# Shaping a minibinder against DndE

Our target was DndE, a DNA sulfur modification protein from Bacillota, and the sequence used may represent just one of its domains.

Target sequence: MIFRLRTSQKTMTIFTELQKKTNLKPFALSKIAIALSLKEDQDSLRFDTDTNGLDLNKQTITGKYDNLYKCLMEQHCGYHLTEEDYFPKYVKAHLDRGAVILHNEFRYAKDLISYLAGLEGAAI

The site was mostly helical, with nonpolar side chains lying among charged residues and short loops. Against it we had a 65-residue minibinder with three helices.

Starting sequence: MSKKIKKLLSVFLSILLKAASKPKKVDFSDEQKDQIEKFKNKLKAKKSGLDSDPDEIFEFILDDI

Here is the predicted structure of the unmutated complex.
């Protein structure tokens, strides 16, 4: 029944800055952030970030691949998630973690696309 | 689609393909396994540059661009 998620304030600040620099909207930035978070280990995933940021609906974040995102997050944590745990709890956790990862790496790169291409070549 | 967007999508797909290809830690249902395999196959096809239906894969990034 819950279809809305509030990001951390830090995520909102990051996405606002990145949208100005890249012209990518929150739905695209959200997907990139979640992917970056899925590259990282479960150990540093946090569930206690604030809710003072962007107000996003589920369709904006996962779109028609929602069932797939749930599978990827279950694979990442190593156990099945109830719908209530999956959204908004786990989706928010990955989104907020991924936003920080994206921001830290983008600050030292001139172009987001060049940064992401470097990740593919180095880290797949 | 612009060259920059294609490159961003390629990187995004590579990240997701690696995540989907990790050893299974969870006993997924047959339906979940099928969804994961279909997704992996779509990512591999797009990464190889053979993609006759980009809209299904590009929805992750291009929906509002």

The binder's first helix lay along target Ile32, Ala35 and Leu116. The loop after it followed the target from Glu74 to His80, the second helix met target Leu68 and Cys71, and the third reached target Ala28 and Tyr65.

Every structure here was predicted, and every outcome was computed from those structures rather than measured. Each trial mutated the best binder so far, which we will call the template, and was compared with it.

## 1. Ala19Leu

We began with Ala19Leu, which was predicted to be advantageous. In the binder's first helix, alanine had only grazed target Leu38, Leu72 and Gln75, whereas leucine packed against Leu38. The longer nonpolar side chain plausibly filled space that a methyl group could not. The binder also shifted, gaining and losing contacts elsewhere, so the benefit may not have been purely local. This became the template.

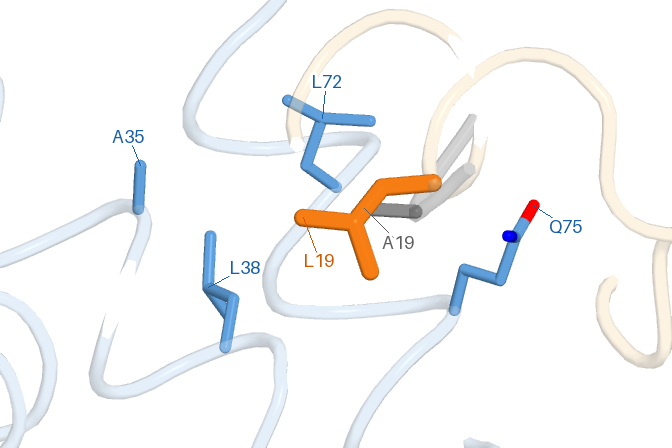
Ala19Leu beside target Ala35, Leu38, Leu72 and Gln75, with the old side chain gray, the new one orange and the target's residues blue. Here and below, any dashes link polar atoms that lie close in one sampled model; some don't hold up in repeat predictions, and the text doesn't count them.

## 2. Lys25Arg and Leu62Gln

Together, Lys25Arg and Leu62Gln left computed binding about the same. In the binder's loop, lysine had rested on target Gly78, while arginine hydrogen-bonded to the target backbone at Gln75 and His76. In the third helix, glutamine met target Phe27 but gave up leucine's contacts with target Ala28 and Lys31. Gains and losses may have cancelled, and we kept the template.

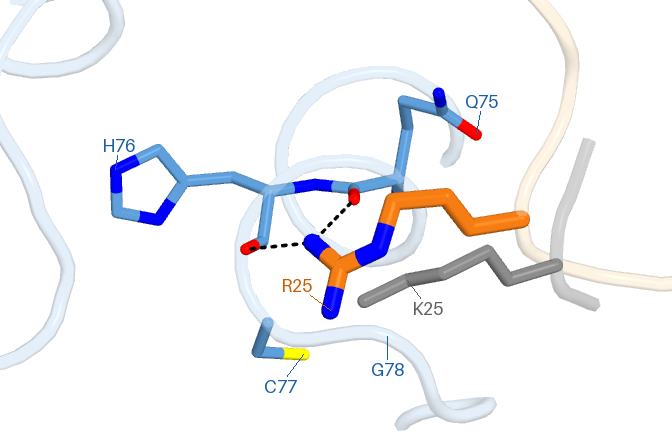
Lys25Arg with target Gln75, His76, Cys77 and Gly78.

## 3. Phe28Ala and Leu62Glu

For Phe28Ala with Leu62Glu, the predicted effect was negative. The binder's loop phenylalanine had covered target Cys71, Glu74 and His80, and alanine just brushed Cys71. Glutamate traded leucine's contacts for target Phe27, and the pose moved. Removing a ring or putting a charge near nonpolar surface could each have been costly, but the trial could not separate them. Neither was kept.

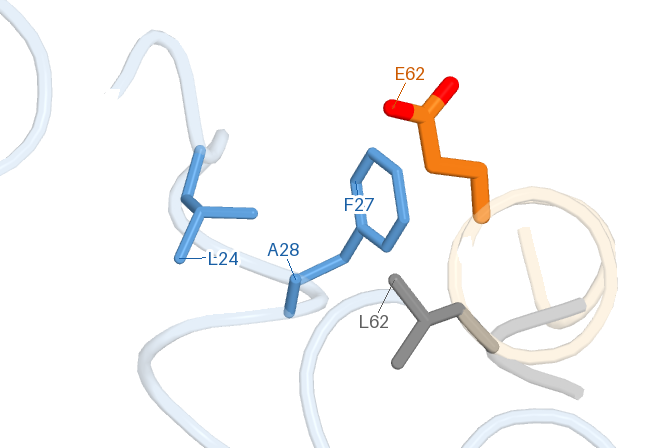
Leu62Glu with target Leu24, Phe27 and Ala28.

## 4. Phe28Ile

Phe28Ile alone was predicted to be tolerated. Isoleucine lost the ring's packing and made only glancing contact with target Cys71 and Gln75, while binder Val26 picked up Gln75. So the ring appeared dispensable here, perhaps because its neighbor compensated. The template stood.

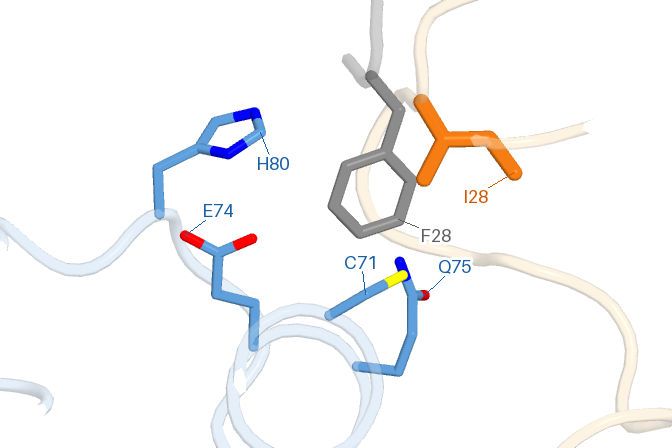
Phe28Ile with target Cys71, Glu74, Gln75 and His80.

## 5. Val26Leu and Asp63Tyr

Next came Val26Leu and Asp63Tyr, with little change in computed binding. Leucine kept valine's packing on target Gly78, Tyr79 and His80 and added Glu74, although binder Phe28 lost that same partner. In the third helix, tyrosine settled against target Phe27, which aspartate had scarcely reached. The added bulk brought no evident advantage and was not carried forward.

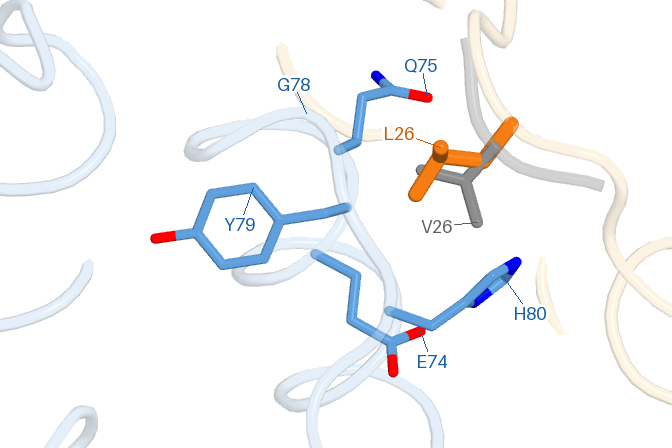
Val26Leu with target Glu74, Gln75, Gly78, Tyr79 and His80.

## 6. Ile15Val and Lys22Arg

The pair Ile15Val and Lys22Arg was predicted to be tolerated. One carbon shorter than isoleucine, valine held on to target Lys39 but lost Ala35. In the binder's loop, lysine had hardly met target Gln75, whereas arginine packed on it and hydrogen-bonded to the backbone of target Leu38. One change may have offset the other, and the template remained.

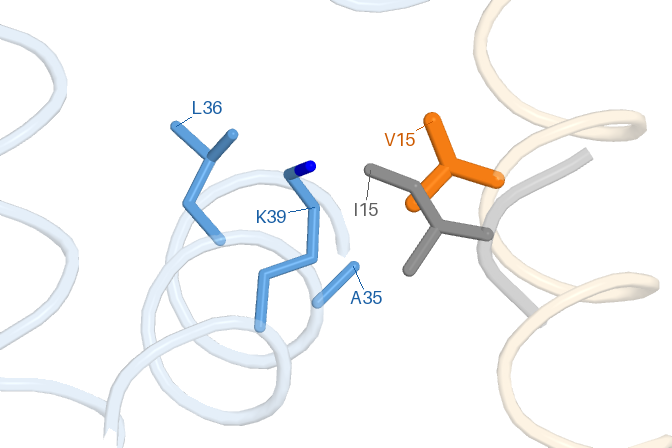
Ile15Val with target Ala35, Leu36 and Lys39.

## 7. Ala20Thr and Asp64Val

With Ala20Thr and Asp64Val, the predicted effect was neutral. Threonine, like alanine, stayed at the fringe of the interface near target Leu72. Near the binder's C-terminus, aspartate had formed a salt bridge with target Lys64 and a hydrogen bond with target Tyr65, while valine simply leaned on Tyr65. Those polar links thus seemed replaceable in this setting. We kept neither mutation.

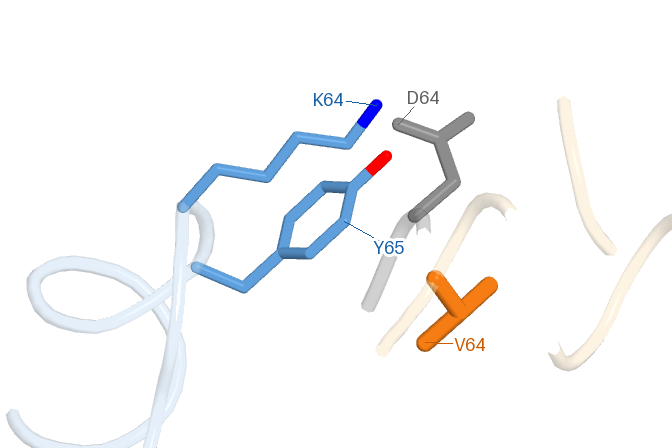
Asp64Val with target Lys64 and Tyr65.

## 8. Leu19Phe and Phe39Val

When Leu19Phe was combined with Phe39Val, computed binding went down sharply. Beyond leucine's partner, target Leu38, the new ring touched target Ala35, Lys39 and Leu72, but binder Leu16 lost Ala35. In the second helix, valine still reached target Tyr65 and Leu68, though binder Lys42 lost its hydrogen bond to Tyr65. The ring may have crowded the first helix, or valine may have covered its patch too thinly. Both were discarded.

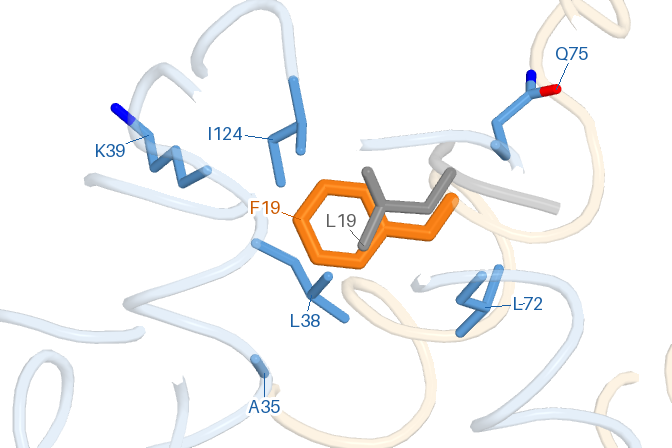
Leu19Phe with target Ala35, Leu38, Lys39, Leu72, Gln75 and Ile124.

## 9. Val26Ile and Phe58Tyr

For Val26Ile and Phe58Tyr, the predicted effect was positive. Isoleucine added target Glu74 to the loop's existing contacts. In the third helix, phenylalanine had packed only on target Leu24. Tyrosine also reached target Phe27 and Ala28 and hydrogen-bonded to the target backbone at Asn23 and Lys25, while binder Glu59 gained a salt bridge to that lysine.

A hydroxyl anchoring the ring was an attractive explanation, but this trial alone could not assign credit. Both mutations entered the template.

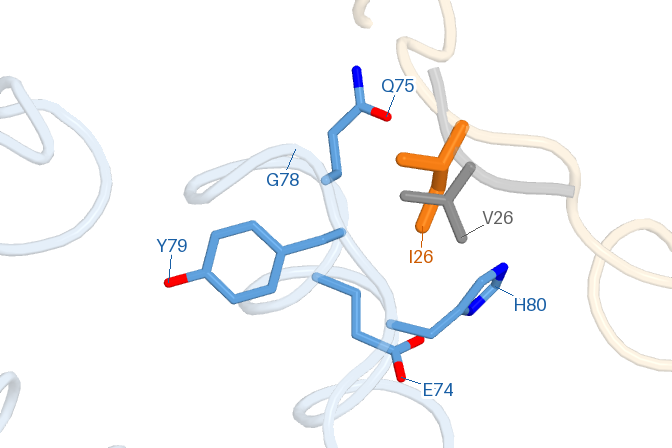
Val26Ile with target Glu74, Gln75, Gly78, Tyr79 and His80.

## 10. Lys22His and Pro23Ser

Two loop mutations, Lys22His and Pro23Ser, were together predicted to be damaging. Histidine gained a backbone hydrogen bond to target Gln75, but serine lost the one proline had made, and binder Lys25 lost its own. Proline restricts the backbone, so its removal may have loosened the loop, though histidine could also have contributed. The template was unchanged.

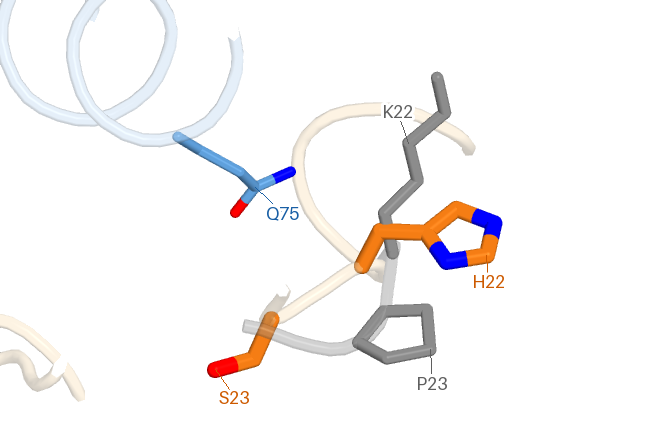
Pro23Ser and Lys22His with target Gln75.

## 11. Tyr58Phe

With the single reversion Tyr58Phe, computed binding went down. Removing just the hydroxyl erased the hydrogen bonds to the target backbone at Asn23 and Lys25, and the ring no longer held any stable contact. Since binder Ile26 was still present, this pointed to tyrosine as the source of the gain in trial 9. Tyrosine stayed.

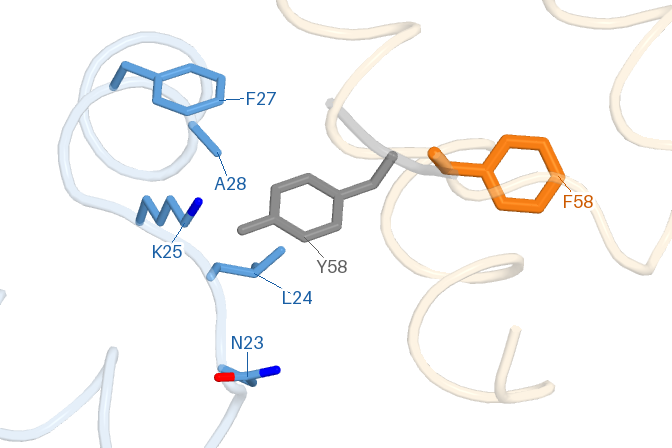
Tyr58Phe with target Asn23, Leu24, Lys25, Phe27 and Ala28.

## 12. Gln35Leu

Gln35Leu had a negative predicted effect. In the second helix, glutamine had only skimmed target Asn67 and Leu68, and leucine packed on Asn67. Yet binder Pro23 and Lys25 lost hydrogen bonds to target Gln75, and binder Tyr58 lost one to target Asn23. The local contacts did not explain these distant losses. We retained glutamine.

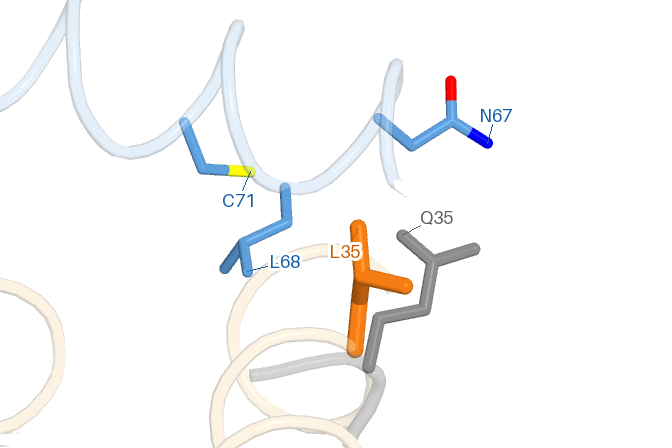
Gln35Leu with target Asn67, Leu68 and Cys71.

## 13. Gln35Leu and Tyr58Phe

Made together, Gln35Leu and Tyr58Phe were predicted to be damaging. Leucine now packed on both target Asn67 and Leu68, but phenylalanine merely grazed target Phe27, and binder Glu59 lost its salt bridge. The extra nonpolar contact apparently could not replace the tyrosine's anchoring, and the template stood.

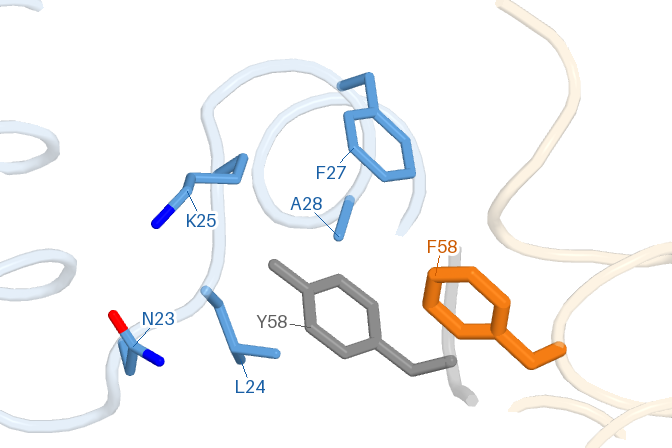
Tyr58Phe with target Asn23, Leu24, Lys25, Phe27 and Ala28.

## 14. Lys18Ser

Lys18Ser was predicted to be tolerated, with no clear change. This first-helix lysine had made only fleeting contact with target Ile124, and serine had no lasting partner. There was probably little to lose at this position. The template kept its lysine.

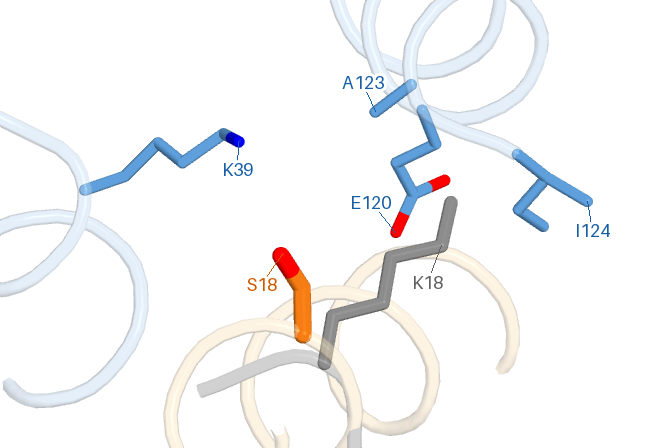
Lys18Ser with target Lys39, Glu120, Ala123 and Ile124.

## 15. Lys25Arg and Ile26Val

With Lys25Arg and Ile26Val, computed binding went up. Arginine kept lysine's contacts with target Gln75, added hydrogen bonds to the target backbone at Gln75 and His76, and packed on Gly78. Valine retained all of isoleucine's partners, and binder Leu19 gained target Leu72 and Gln75.

Arginine's guanidinium group suits exposed carbonyls at a helix end, which made it a plausible contributor. Still, it was never tested alone, and its pairing in trial 2 had brought no gain. This pair became the template.

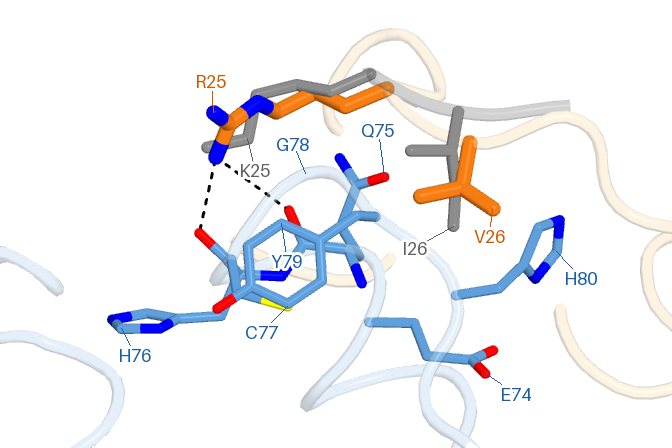
Ile26Val and Lys25Arg with the target stretch from Glu74 to His80.

## 16. Leu8Ile and Asp64Tyr

Leu8Ile with Asp64Tyr was predicted to be severely damaging. In the first helix, leucine had packed on target Ile32 and Leu102. Isoleucine instead met target Leu24, Leu112, Ile113 and Leu116, and binder residues 5, 15 and 16 each lost a contact. Tyrosine gave up aspartate's polar links and rested on target Tyr65.

Because losing those links had been tolerated in trial 7, isoleucine's branching near the backbone may have unseated the helix, although tyrosine's bulk could not be excluded. Neither was kept.

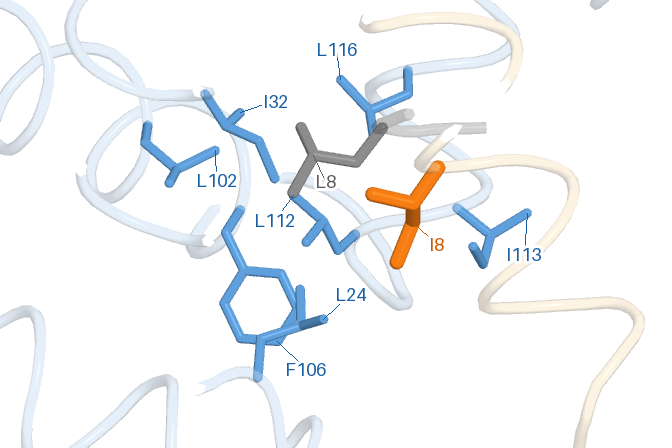
Leu8Ile with target Leu24, Ile32, Leu102, Phe106, Leu112, Ile113 and Leu116.

## 17. Tyr58Phe

On the template carrying Arg25, Tyr58Phe had a strongly negative predicted effect. Phenylalanine lost all of tyrosine's hydrogen bonds and packing, and binder Ile15 and Leu19 shed contacts too. The hydroxyl seemed to help position the binder well beyond its own patch. The template kept tyrosine.

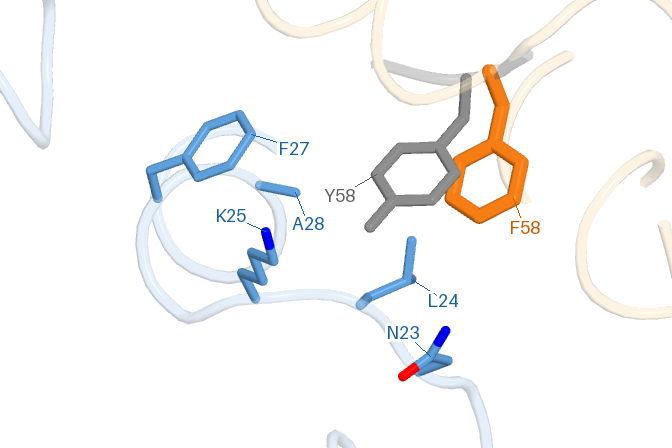
Tyr58Phe with target Asn23, Leu24, Lys25, Phe27 and Ala28.

## What this target wants

The best design came from trial 15. It differed from the start by Ala19Leu, Lys25Arg and Phe58Tyr, had far better computed binding, and formed a confidently predicted interface.

Final sequence: MSKKIKKLLSVFLSILLKLASKPKRVDFSDEQKDQIEKFKNKLKAKKSGLDSDPDEIYEFILDDI

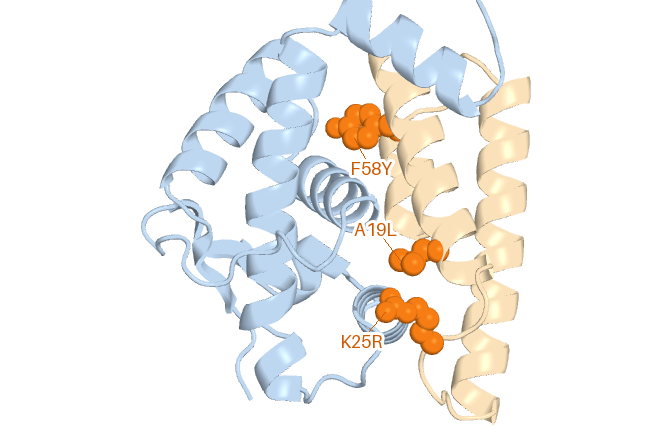
The final complex, with the target pale blue, the binder pale orange and the side chains that differ from the start as orange spheres.

The predictions most clearly favored tyrosine at binder position 58, with its ring on target Leu24, Phe27 and Ala28 and hydrogen bonds to the nearby backbone. They also favored leucine at binder position 19, against target Leu38 and Leu72. It extended a nonpolar face that included binder Leu8, Phe12 and Ile15.

In the binder's loop, the favored arrangement combined Pro23, Arg25 and Val26, hydrogen-bonding to target Gln75 and His76 and packing along target Gly78 to His80, though the evidence came from paired mutations. There was latitude for serine at binder position 18 and isoleucine at 28.

The predictions argued against Tyr58Phe and Gln35Leu individually, and against four pairs: Phe28Ala with Leu62Glu, Lys22His with Pro23Ser, and especially Leu19Phe with Phe39Val and Leu8Ile with Asp64Tyr. Touching more of the target was not enough. The predictions favored well-fitting nonpolar side chains, held in place by hydrogen bonds to the target's backbone.